The target is a DUF3828 domain-containing protein from Acinetobacter.

Target sequence: MKLIIFICALFAVSNSFAESNPSFEDQYYRLLTKYIEAQTQGSDVYRYSDGSEVTNPADKIKIQAERDCKTWRANKAFTAHIVDNFKAYEASKDKPFFIKASKAEWTKDLKDLDDKLNNSENSCQ

Starting minibinder sequence: LLEIAKDVAKGNFTEETRKELIRIRDKNEKIENDPNASLADKSVAALTIFIIDVGLEIIEGDEEESKELRKQLKPLTKKFPVPLEAQ

The predicted pose of the binder on its target:
Amino acid sequence: MKLIIFICALFAVSNSFAESNPSFEDQYYRLLTKYIEAQTQGSDVYRYSDGSEVTNPADKIKIQAERDCKTWRANKAFTAHIVDNFKAYEASKDKPFFIKASKAEWTKDLKDLDDKLNNSENSCQ
Amino acid sequence: LLEIAKDVAKGNFTEETRKELIRIRDKNEKIENDPNASLADKSVAALTIFIIDVGLEIIEGDEEESKELRKQLKPLTKKFPVPLEAQ
Repeated sequence: MKLIIFICALFAVSNSFAESNPSFEDQYYRLLTKYIEAQTQGSDVYRYSDGSEVTNPADKIKIQAERDCKTWRANKAFTAHIVDNFKAYEASKDKPFFIKASKAEWTKDLKDLDDKLNNSENSCQ
Repeated sequence: LLEIAKDVAKGNFTEETRKELIRIRDKNEKIENDPNASLADKSVAALTIFIIDVGLEIIEGDEEESKELRKQLKPLTKKFPVPLEAQ
């Protein structure tokens, strides 16, 4: 059973979400997972919606800009959750993988993300 | 990391697998220490390092230490959605 436990850890995520009401921690993992998914969405190869490979450089740039917007939105959702619930986040600092940073530091990251999303040159609206 | 999980599921935990896990761990350690990395990126890196460290200890550690790590890991296995090809 050691391999099964390790495999579960590497998959780290399960759609068998059994909790009826999400706690701060449940929402933390859900939003972080969405950010991971946005970061890894076809990052090495660009494809059209039908699955065919994109070779046109202009289309690659457009697709990458859309991926950047999705990544920034997912990051903002995660970061905002921590800022909006910072007392609960601090109470959860017994997790060894939580980043020890001040609310001000998290709030700065949130503002930087808002600036990127509101910048008309990025076309995220 | 998903490809490594598939290999381990088949019983293919080799020295090459260990080297690749350590390479991924080192990459994420650099992110965690990068003052220019966002706090979200550092959060992903810290979780990845934790999963790799726990996984390696479970496979290679003695039974007593792996009991403690399995206890810490169990909540994470229920909290992330599937599939993991995006990780």

Every structure and binding outcome here is computed, not measured.

In the starting binder, the first parent sequence, Phe80 grazes target Asn15 and Val82 has no steady contact. Is a variant with phenylalanine 80 to tyrosine and valine 82 to proline predicted to be a poorer binder?

No, a roughly equivalent one, and the parent stays. Tyr80 rests against target Val13, while Pro82 finds no partner. The pose shifts and binder Ile51 leaves target Leu10, so the changes may offset each other.

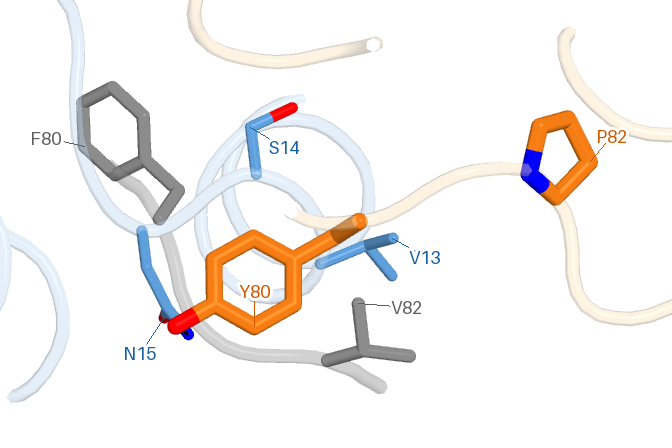
Phenylalanine 80 to tyrosine and valine 82 to proline, with the old binder overlaid on the new pose, old side chains gray, new ones orange, and target Val13, Ser14 and Asn15 blue. Each close-up shows one of several predicted models, with close polar atoms joined by dashes; the text counts only contacts that most of the models share.

Binder Ala40 sits against target Tyr35 and Phe78, while Ala86 makes no lasting contact. With alanine 40 to arginine and alanine 86 to glutamate, is the variant predicted to bind less well?

Yes, far less well. No reliable pose emerges. Arginine may be too long and charged for this aromatic site, although its effect cannot be separated from the glutamate's.

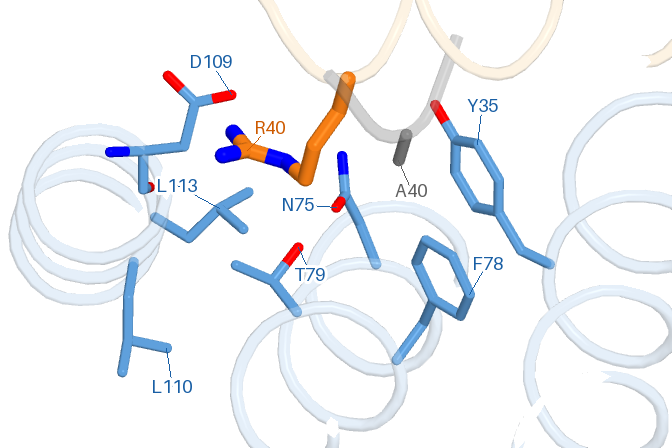
Alanine 40 to arginine, overlaid on the parent's pose near target Tyr35, Asn75 and Phe78.

Binder Thr77 touches target Cys8, and Thr17 has no steady partner. Would threonine 17 to serine with threonine 77 to valine be a predicted gain or loss for binding?

Neither one, so the parent is retained. Although the pose shifts, Val77 still meets target Cys8. Valine resembles threonine in shape, which suggests that the hydroxyl contributes little here.

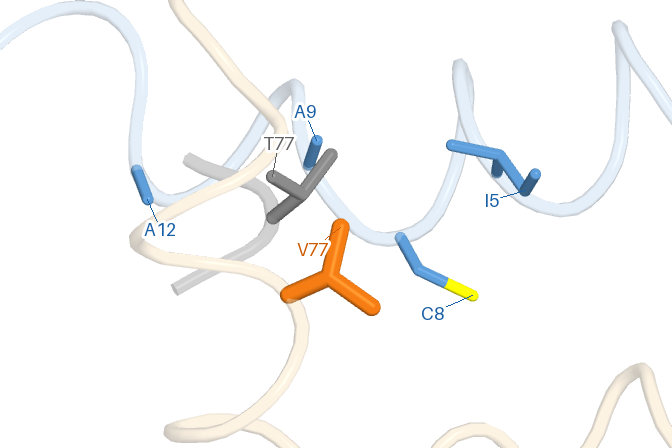
Threonine 77 to valine, beside target Ile5, Cys8, Ala9 and Ala12.

In the binder's third helix, Ala40 meets target Tyr35 and Phe78, and Ser43 meets target Leu32 and Phe78. Is alanine 40 to valine with serine 43 to glutamine modelled as affinity-enhancing, affinity-reducing or neutral?

Neutral, and neither is kept. Val40 retains the aromatic contacts and adds target Asn75. Gln43 hydrogen-bonds to target Tyr28 and the backbone of Phe97 and Ile99. These bonds may only repay the cost of stripping water from a flexible polar side chain and holding it still.

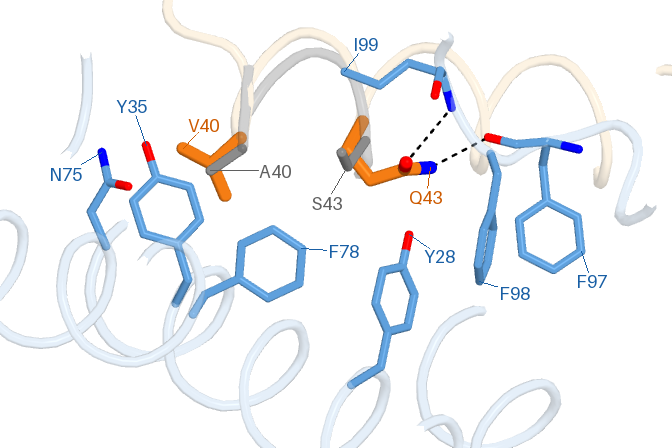
Serine 43 to glutamine and alanine 40 to valine, among target Tyr28, Tyr35, Phe78, Phe97 and Ile99.

Binder Ser43 lies against target Leu32 and Phe78, and Ile58 against target Lys2. Is weaker binding predicted for serine 43 to glutamine with isoleucine 58 to aspartate?

No; comparable binding is predicted, and the parent stands. In a shifted pose, Gln43 forms the same hydrogen bonds, again without a net benefit. Asp58 makes no steady contact, so the opposite charge of target Lys2 yields no salt bridge.

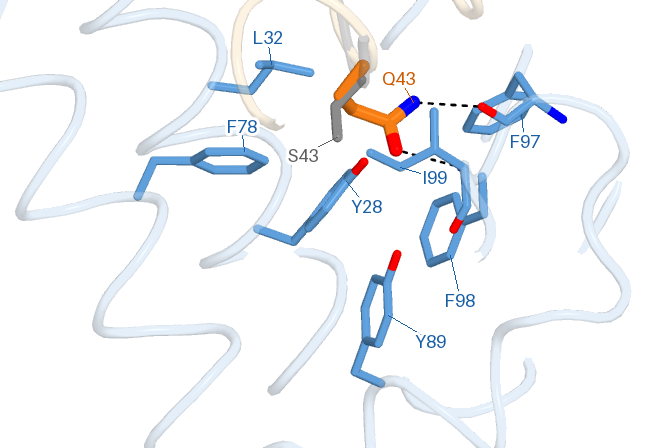
Serine 43 to glutamine, with target Tyr28, Leu32, Phe78, Phe97 and Ile99.

Binder Gly55 brushes target Phe6, further along the helix from where Ser43 meets target Leu32 and Phe78. Do serine 43 to phenylalanine and glycine 55 to leucine make a poorer predicted binder?

Yes, a poorer one. Phe43 reaches target Leu32, Phe78, Phe97 and Ile99, but the binder docks differently and Leu55 has no stable partner. The ring suits these hydrophobic neighbors chemically, yet added bulk at either position may disturb the original fit.

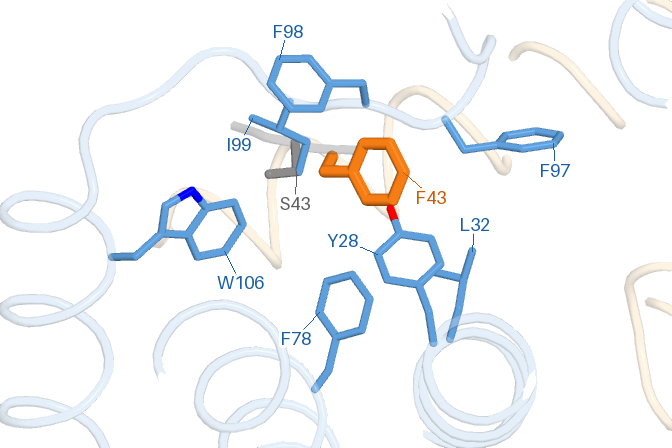
Serine 43 to phenylalanine, among target Leu32, Phe78, Phe97 and Ile99.

Binder Phe50 rests on target Pro96 and Phe97, and Ser43 on target Leu32 and Phe78. Is a variant with serine 43 to phenylalanine and phenylalanine 50 to tyrosine expected to bind less well?

Yes, less well. The pose is too uncertain for contacts to explain this. Both variants containing Phe43 lose ground, which casts suspicion on a rigid ring there without isolating it.

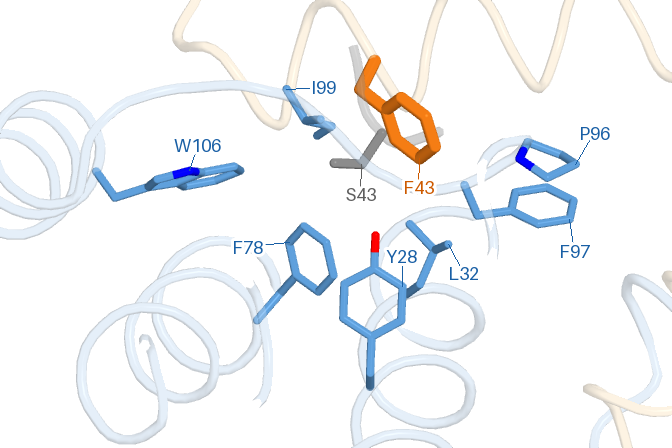
Serine 43 to phenylalanine, with target Leu32, Phe78, Pro96 and Phe97.

Neither Gln72 nor Pro75, in the binder's fourth helix, holds a steady target contact. Would glutamine 72 to glutamate with proline 75 to leucine be a gain or a loss for predicted binding?

A gain, and this variant becomes the parent sequence. Neither new residue engages the target, so direct contacts do not explain it. The pose shifts, and binder Ile51 leaves target Leu10. Proline lacks the backbone amide hydrogen that helices use, so replacing it may steady the helix, though the glutamate could also contribute.

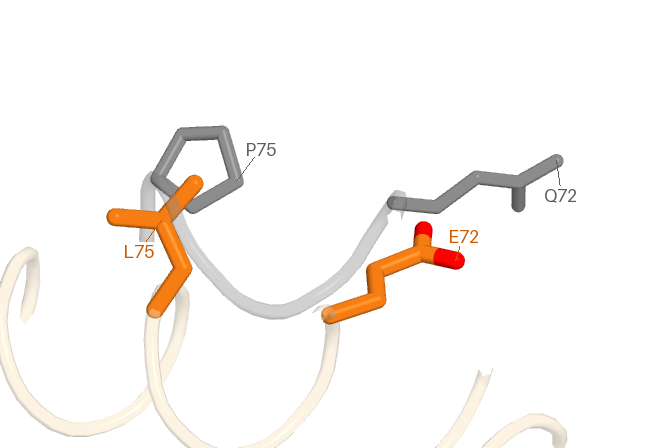
Glutamine 72 to glutamate and proline 75 to leucine, with the old binder overlaid on the new pose and no target residue near enough to draw.

Binder Phe80 now leans on target Tyr29, while Ala86 has no regular partner. Is phenylalanine 80 to aspartate with alanine 86 to isoleucine predicted to enhance affinity, reduce it or leave it unchanged?

To reduce it. Neither new side chain holds the target, and the binder shifts so that Ala46, Leu47 and Phe50 meet target Phe97. Those additions apparently fail to compensate for exchanging an aromatic contact for a small, water-seeking carboxylate.

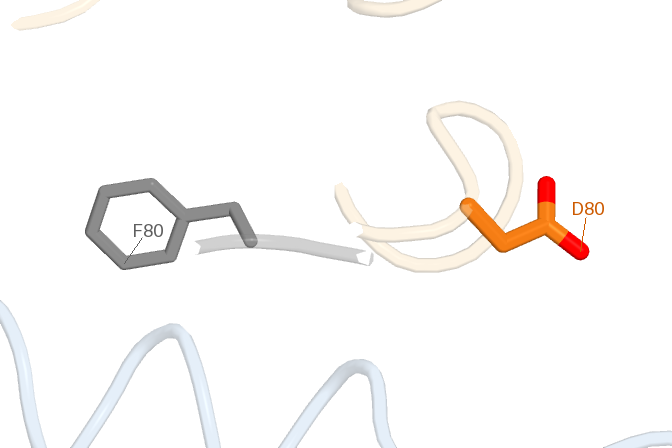
Phenylalanine 80 to aspartate, with the old binder overlaid on the new pose and no target residue within drawing range.

Binder Lys42 skims target Ile99, and Leu47 contacts target Tyr29. Would weaker binding be expected from lysine 42 to isoleucine with leucine 47 to valine?

Yes, weaker binding is predicted. Ile42 settles on target Ile99 and Val47 on target Phe97. As the pose shifts, other contacts form, but binder Leu39, Ser43 and Val44 lose their packing against target Asp109, Phe78 and Leu32, respectively. Both new residues branch close to the backbone, which may suit this helix poorly.

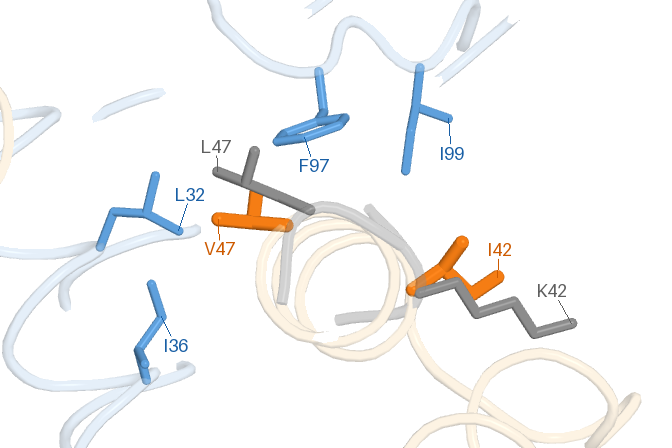
Leucine 47 to valine and lysine 42 to isoleucine near target Leu32, Ile36, Phe97 and Ile99, with the old binder overlaid on the new pose.

Binder Glu32 only just reaches target Ile99, and Ala46 grazes target Pro96 and Ile99. Do glutamate 32 to tyrosine and alanine 46 to asparagine give a poorer predicted binder?

No, a far better one, which becomes the parent sequence. Both new residues press against target Ile99, and Asn46 hydrogen-bonds to the backbone of target Phe97. The adjusted pose also brings binder Phe50 onto target Phe97 and binder Pro83 onto target Ile36. A ring covering a hydrophobic loop residue and a short amide securing the nearby backbone plausibly work together, but their shares are unknown.

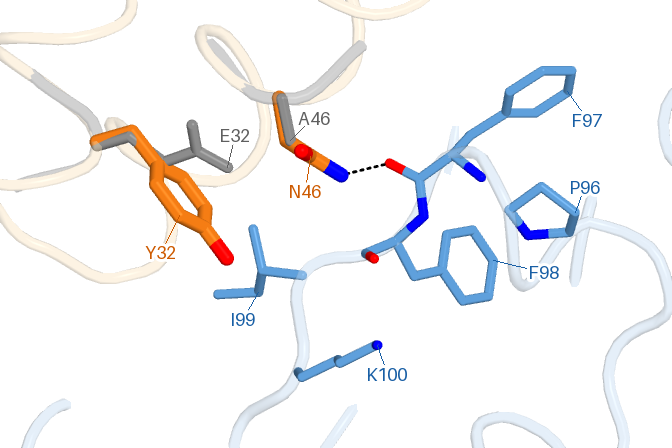
Alanine 46 to asparagine and glutamate 32 to tyrosine beside target Pro96, Phe97 and Ile99, with the old binder overlaid on the new pose.

In this parent, Leu47 touches target Phe97 and Val82 touches target Thr33. With leucine 47 to alanine and valine 82 to alanine, is the variant computed to bind less well?

Yes, less well. Ala47 merely brushes target Leu32, and Ala82 target Glu37. Binder Phe50 and Lys42 lose target Phe97 and Ile99, respectively, and the Asn46 hydrogen bond moves to the backbone of target Pro96. Trimming hydrophobic side chains seems to unsettle their neighbors too.

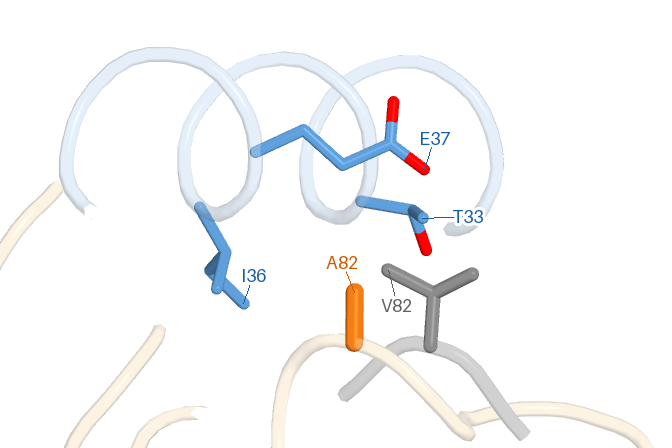
Valine 82 to alanine, near target Thr33, Ile36 and Glu37.

Binder Ser43 sits against target Phe78, while Gly61 occupies a loop without steady target contact. Would serine 43 to threonine with glycine 61 to lysine be a modelled gain or loss for binding?

A loss. Thr43 touches both target Leu32 and Phe78, but binder Leu39, Asp41 and Val44 stop packing against target Ile99, Tyr35 and Leu32, respectively. The extra methyl group may act as a wedge, though an effect of the loop substitution cannot be excluded.

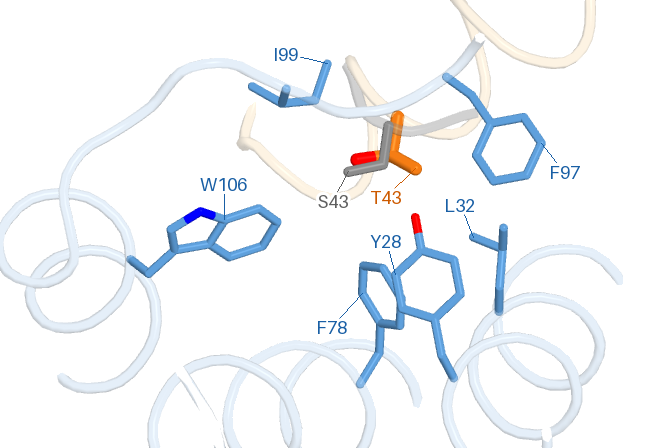
Serine 43 to threonine, beside target Leu32 and Phe78.

Binder Ser43 and Leu47, a helical turn apart, contact target Phe78 and Phe97, respectively. Is serine 43 to threonine with leucine 47 to alanine predicted to be affinity-enhancing, affinity-reducing or neutral?

Strongly affinity-reducing, as modelled. Thr43 again adds target Leu32 as binder Asp41 and Val44 lose packing. Ala47 still reaches target Phe97, but binder Asn46 loses its hydrogen bond to that residue's backbone. Crowding at one position and lost bulk at the other probably compound each other.

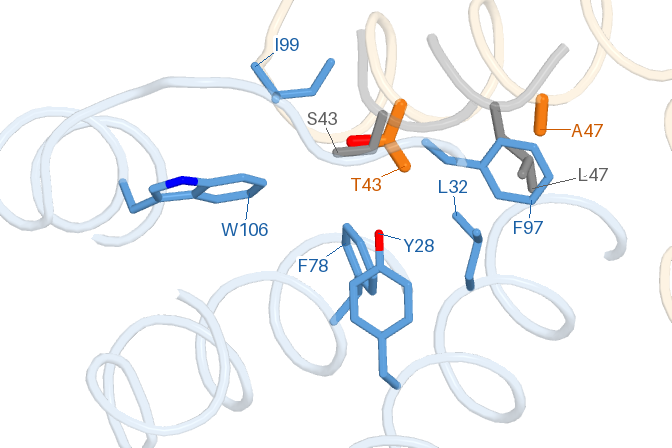
Serine 43 to threonine and leucine 47 to alanine, with target Leu32, Phe78 and Phe97.

Binder Leu47 lies on target Phe97, whereas Glu63 has no lasting partner. Is weaker binding predicted for leucine 47 to alanine with glutamate 63 to proline?

Yes, weaker binding is expected. Ala47 scarcely reaches target Leu32, and Pro63 stays unengaged. Binder Lys42, Asn46 and Phe50 change just as they do when Ala47 accompanies Ala82. That repetition points to the missing leucine, although proline may also strain the fourth helix.

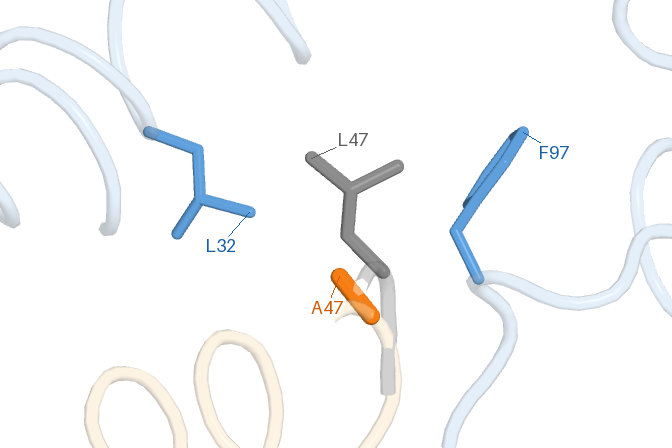
Leucine 47 to alanine, near target Leu32 and Phe97.

Binder Ala86 lightly touches target Ile36 and Thr40, and Ser43 meets target Phe78. Is the variant with serine 43 to threonine and alanine 86 to leucine a poorer binder in the prediction?

Yes, a far poorer one. The pose shifts and Leu86 finds no steady contact. Thr43 once more adds target Leu32 while binder Leu39, Asp41 and Val44 lose packing, strengthening the inference that a branched side chain fits badly here.

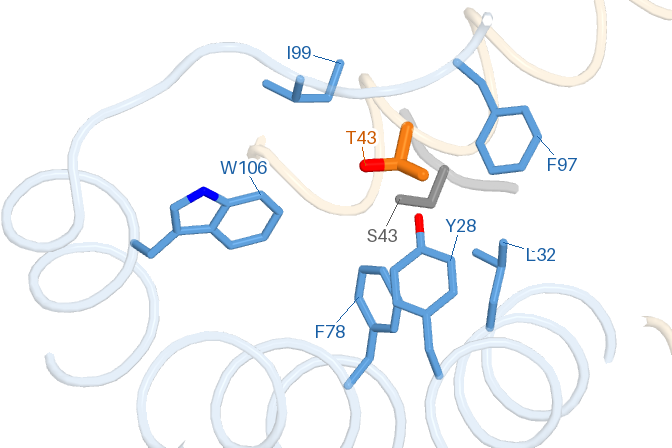
Serine 43 to threonine, among target Tyr28, Leu32, Phe78 and Trp106.

Binder Leu47 rests against target Phe97, and Ala86 skims target Ile36 and Thr40. With leucine 47 to alanine and alanine 86 to leucine, is the variant predicted to bind less well?

Yes, less well. Leu86 does lie against target Ile36 and Glu37 this time, but Ala47 has no stable contact. New packing near the binder's end apparently cannot replace what Leu47 supplies.

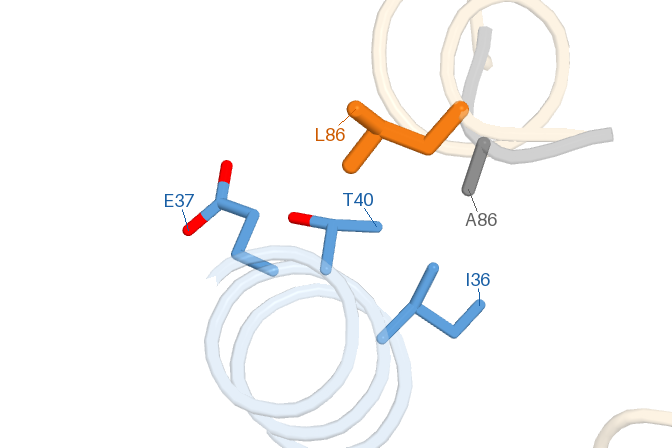
Alanine 86 to leucine, beside target Ile36, Glu37 and Thr40.

Binder Leu39 nestles among target Ile99, Ala101, Glu105, Trp106 and Asp109, its backbone hydrogen-bonded to the last. Binder Asn46 touches target Ile99 and bonds to the Phe97 backbone. Would leucine 39 to histidine with asparagine 46 to valine be a predicted gain or loss for binding?

A loss. His39 adds a hydrogen bond to target Asp109 but gives up Ala101. Val46 contacts target Phe97 and Ile99, yet its side chain cannot hydrogen-bond. Either that missing bond or a more polar residue at position 39 could be responsible.

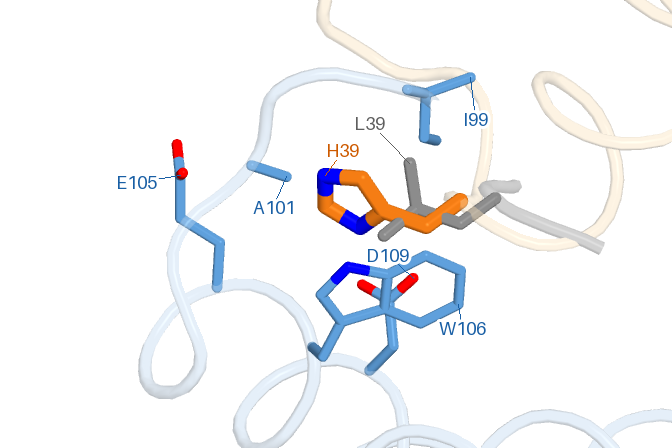
Leucine 39 to histidine, among target Ile99, Ala101, Glu105, Trp106 and Asp109.

The best design overall carries glutamate 32 to tyrosine, alanine 46 to asparagine, glutamine 72 to glutamate and proline 75 to leucine. It is predicted to bind far better than the start, with a confidently modelled interface.

Final sequence: LLEIAKDVAKGNFTEETRKELIRIRDKNEKIYNDPNASLADKSVANLTIFIIDVGLEIIEGDEEESKELRKELKLLTKKFPVPLEAQ

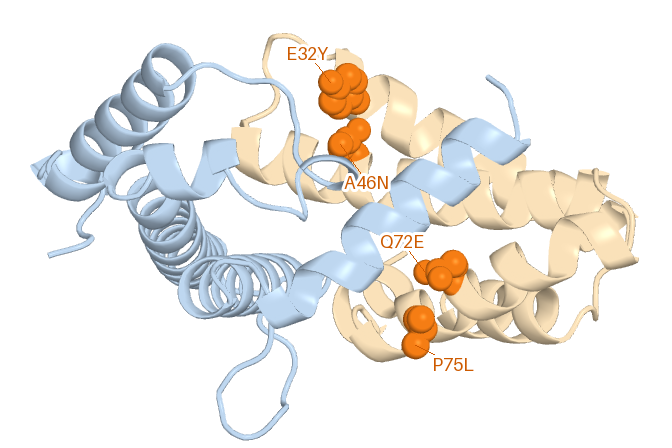
The final complex, with the target pale blue, the binder pale orange and the side chains that differ from the start as orange spheres.

Against this target, the predictions favor an interface carried by the binder's third helix. At one end, hydrophobic Leu39 lies by target Ile99 and Trp106, small Ala40 fits against target Tyr35 and Phe78, and Asp41 hydrogen-bonds to target Tyr35 and Gln39. Compact Ser43 meets target Phe78, with glutamine tolerated in the starting design but offering no clear advantage. Val44 covers target Leu32 and Ile36.

Around target Phe97 and Ile99, the favored arrangement combines hydrophobic cover with a backbone hydrogen bond. Binder Leu47 and Phe50 meet the phenylalanine, Tyr32 and Lys42 meet the isoleucine, and Asn46 supplies the bond. Further along the binder, Leu76 also touches target Phe97, Lys79 forms a salt bridge with target Asp94, aromatic Phe80 meets target Tyr29, and Val82 and Pro83 rest on target Thr33 and Ile36. Binder Glu72 and Leu75 are favored as a pair, apparently indirectly.

The predictions disfavor variants with arginine at binder position 40, threonine or phenylalanine at 43, a side chain smaller than leucine at 47, aspartate at 80, or histidine at 39 together with valine at 46. Because the substitutions come in pairs, the recurring patterns at 43 and 47 are the firmest warnings. They also suggest judging a new contact by whether the neighboring contacts survive it.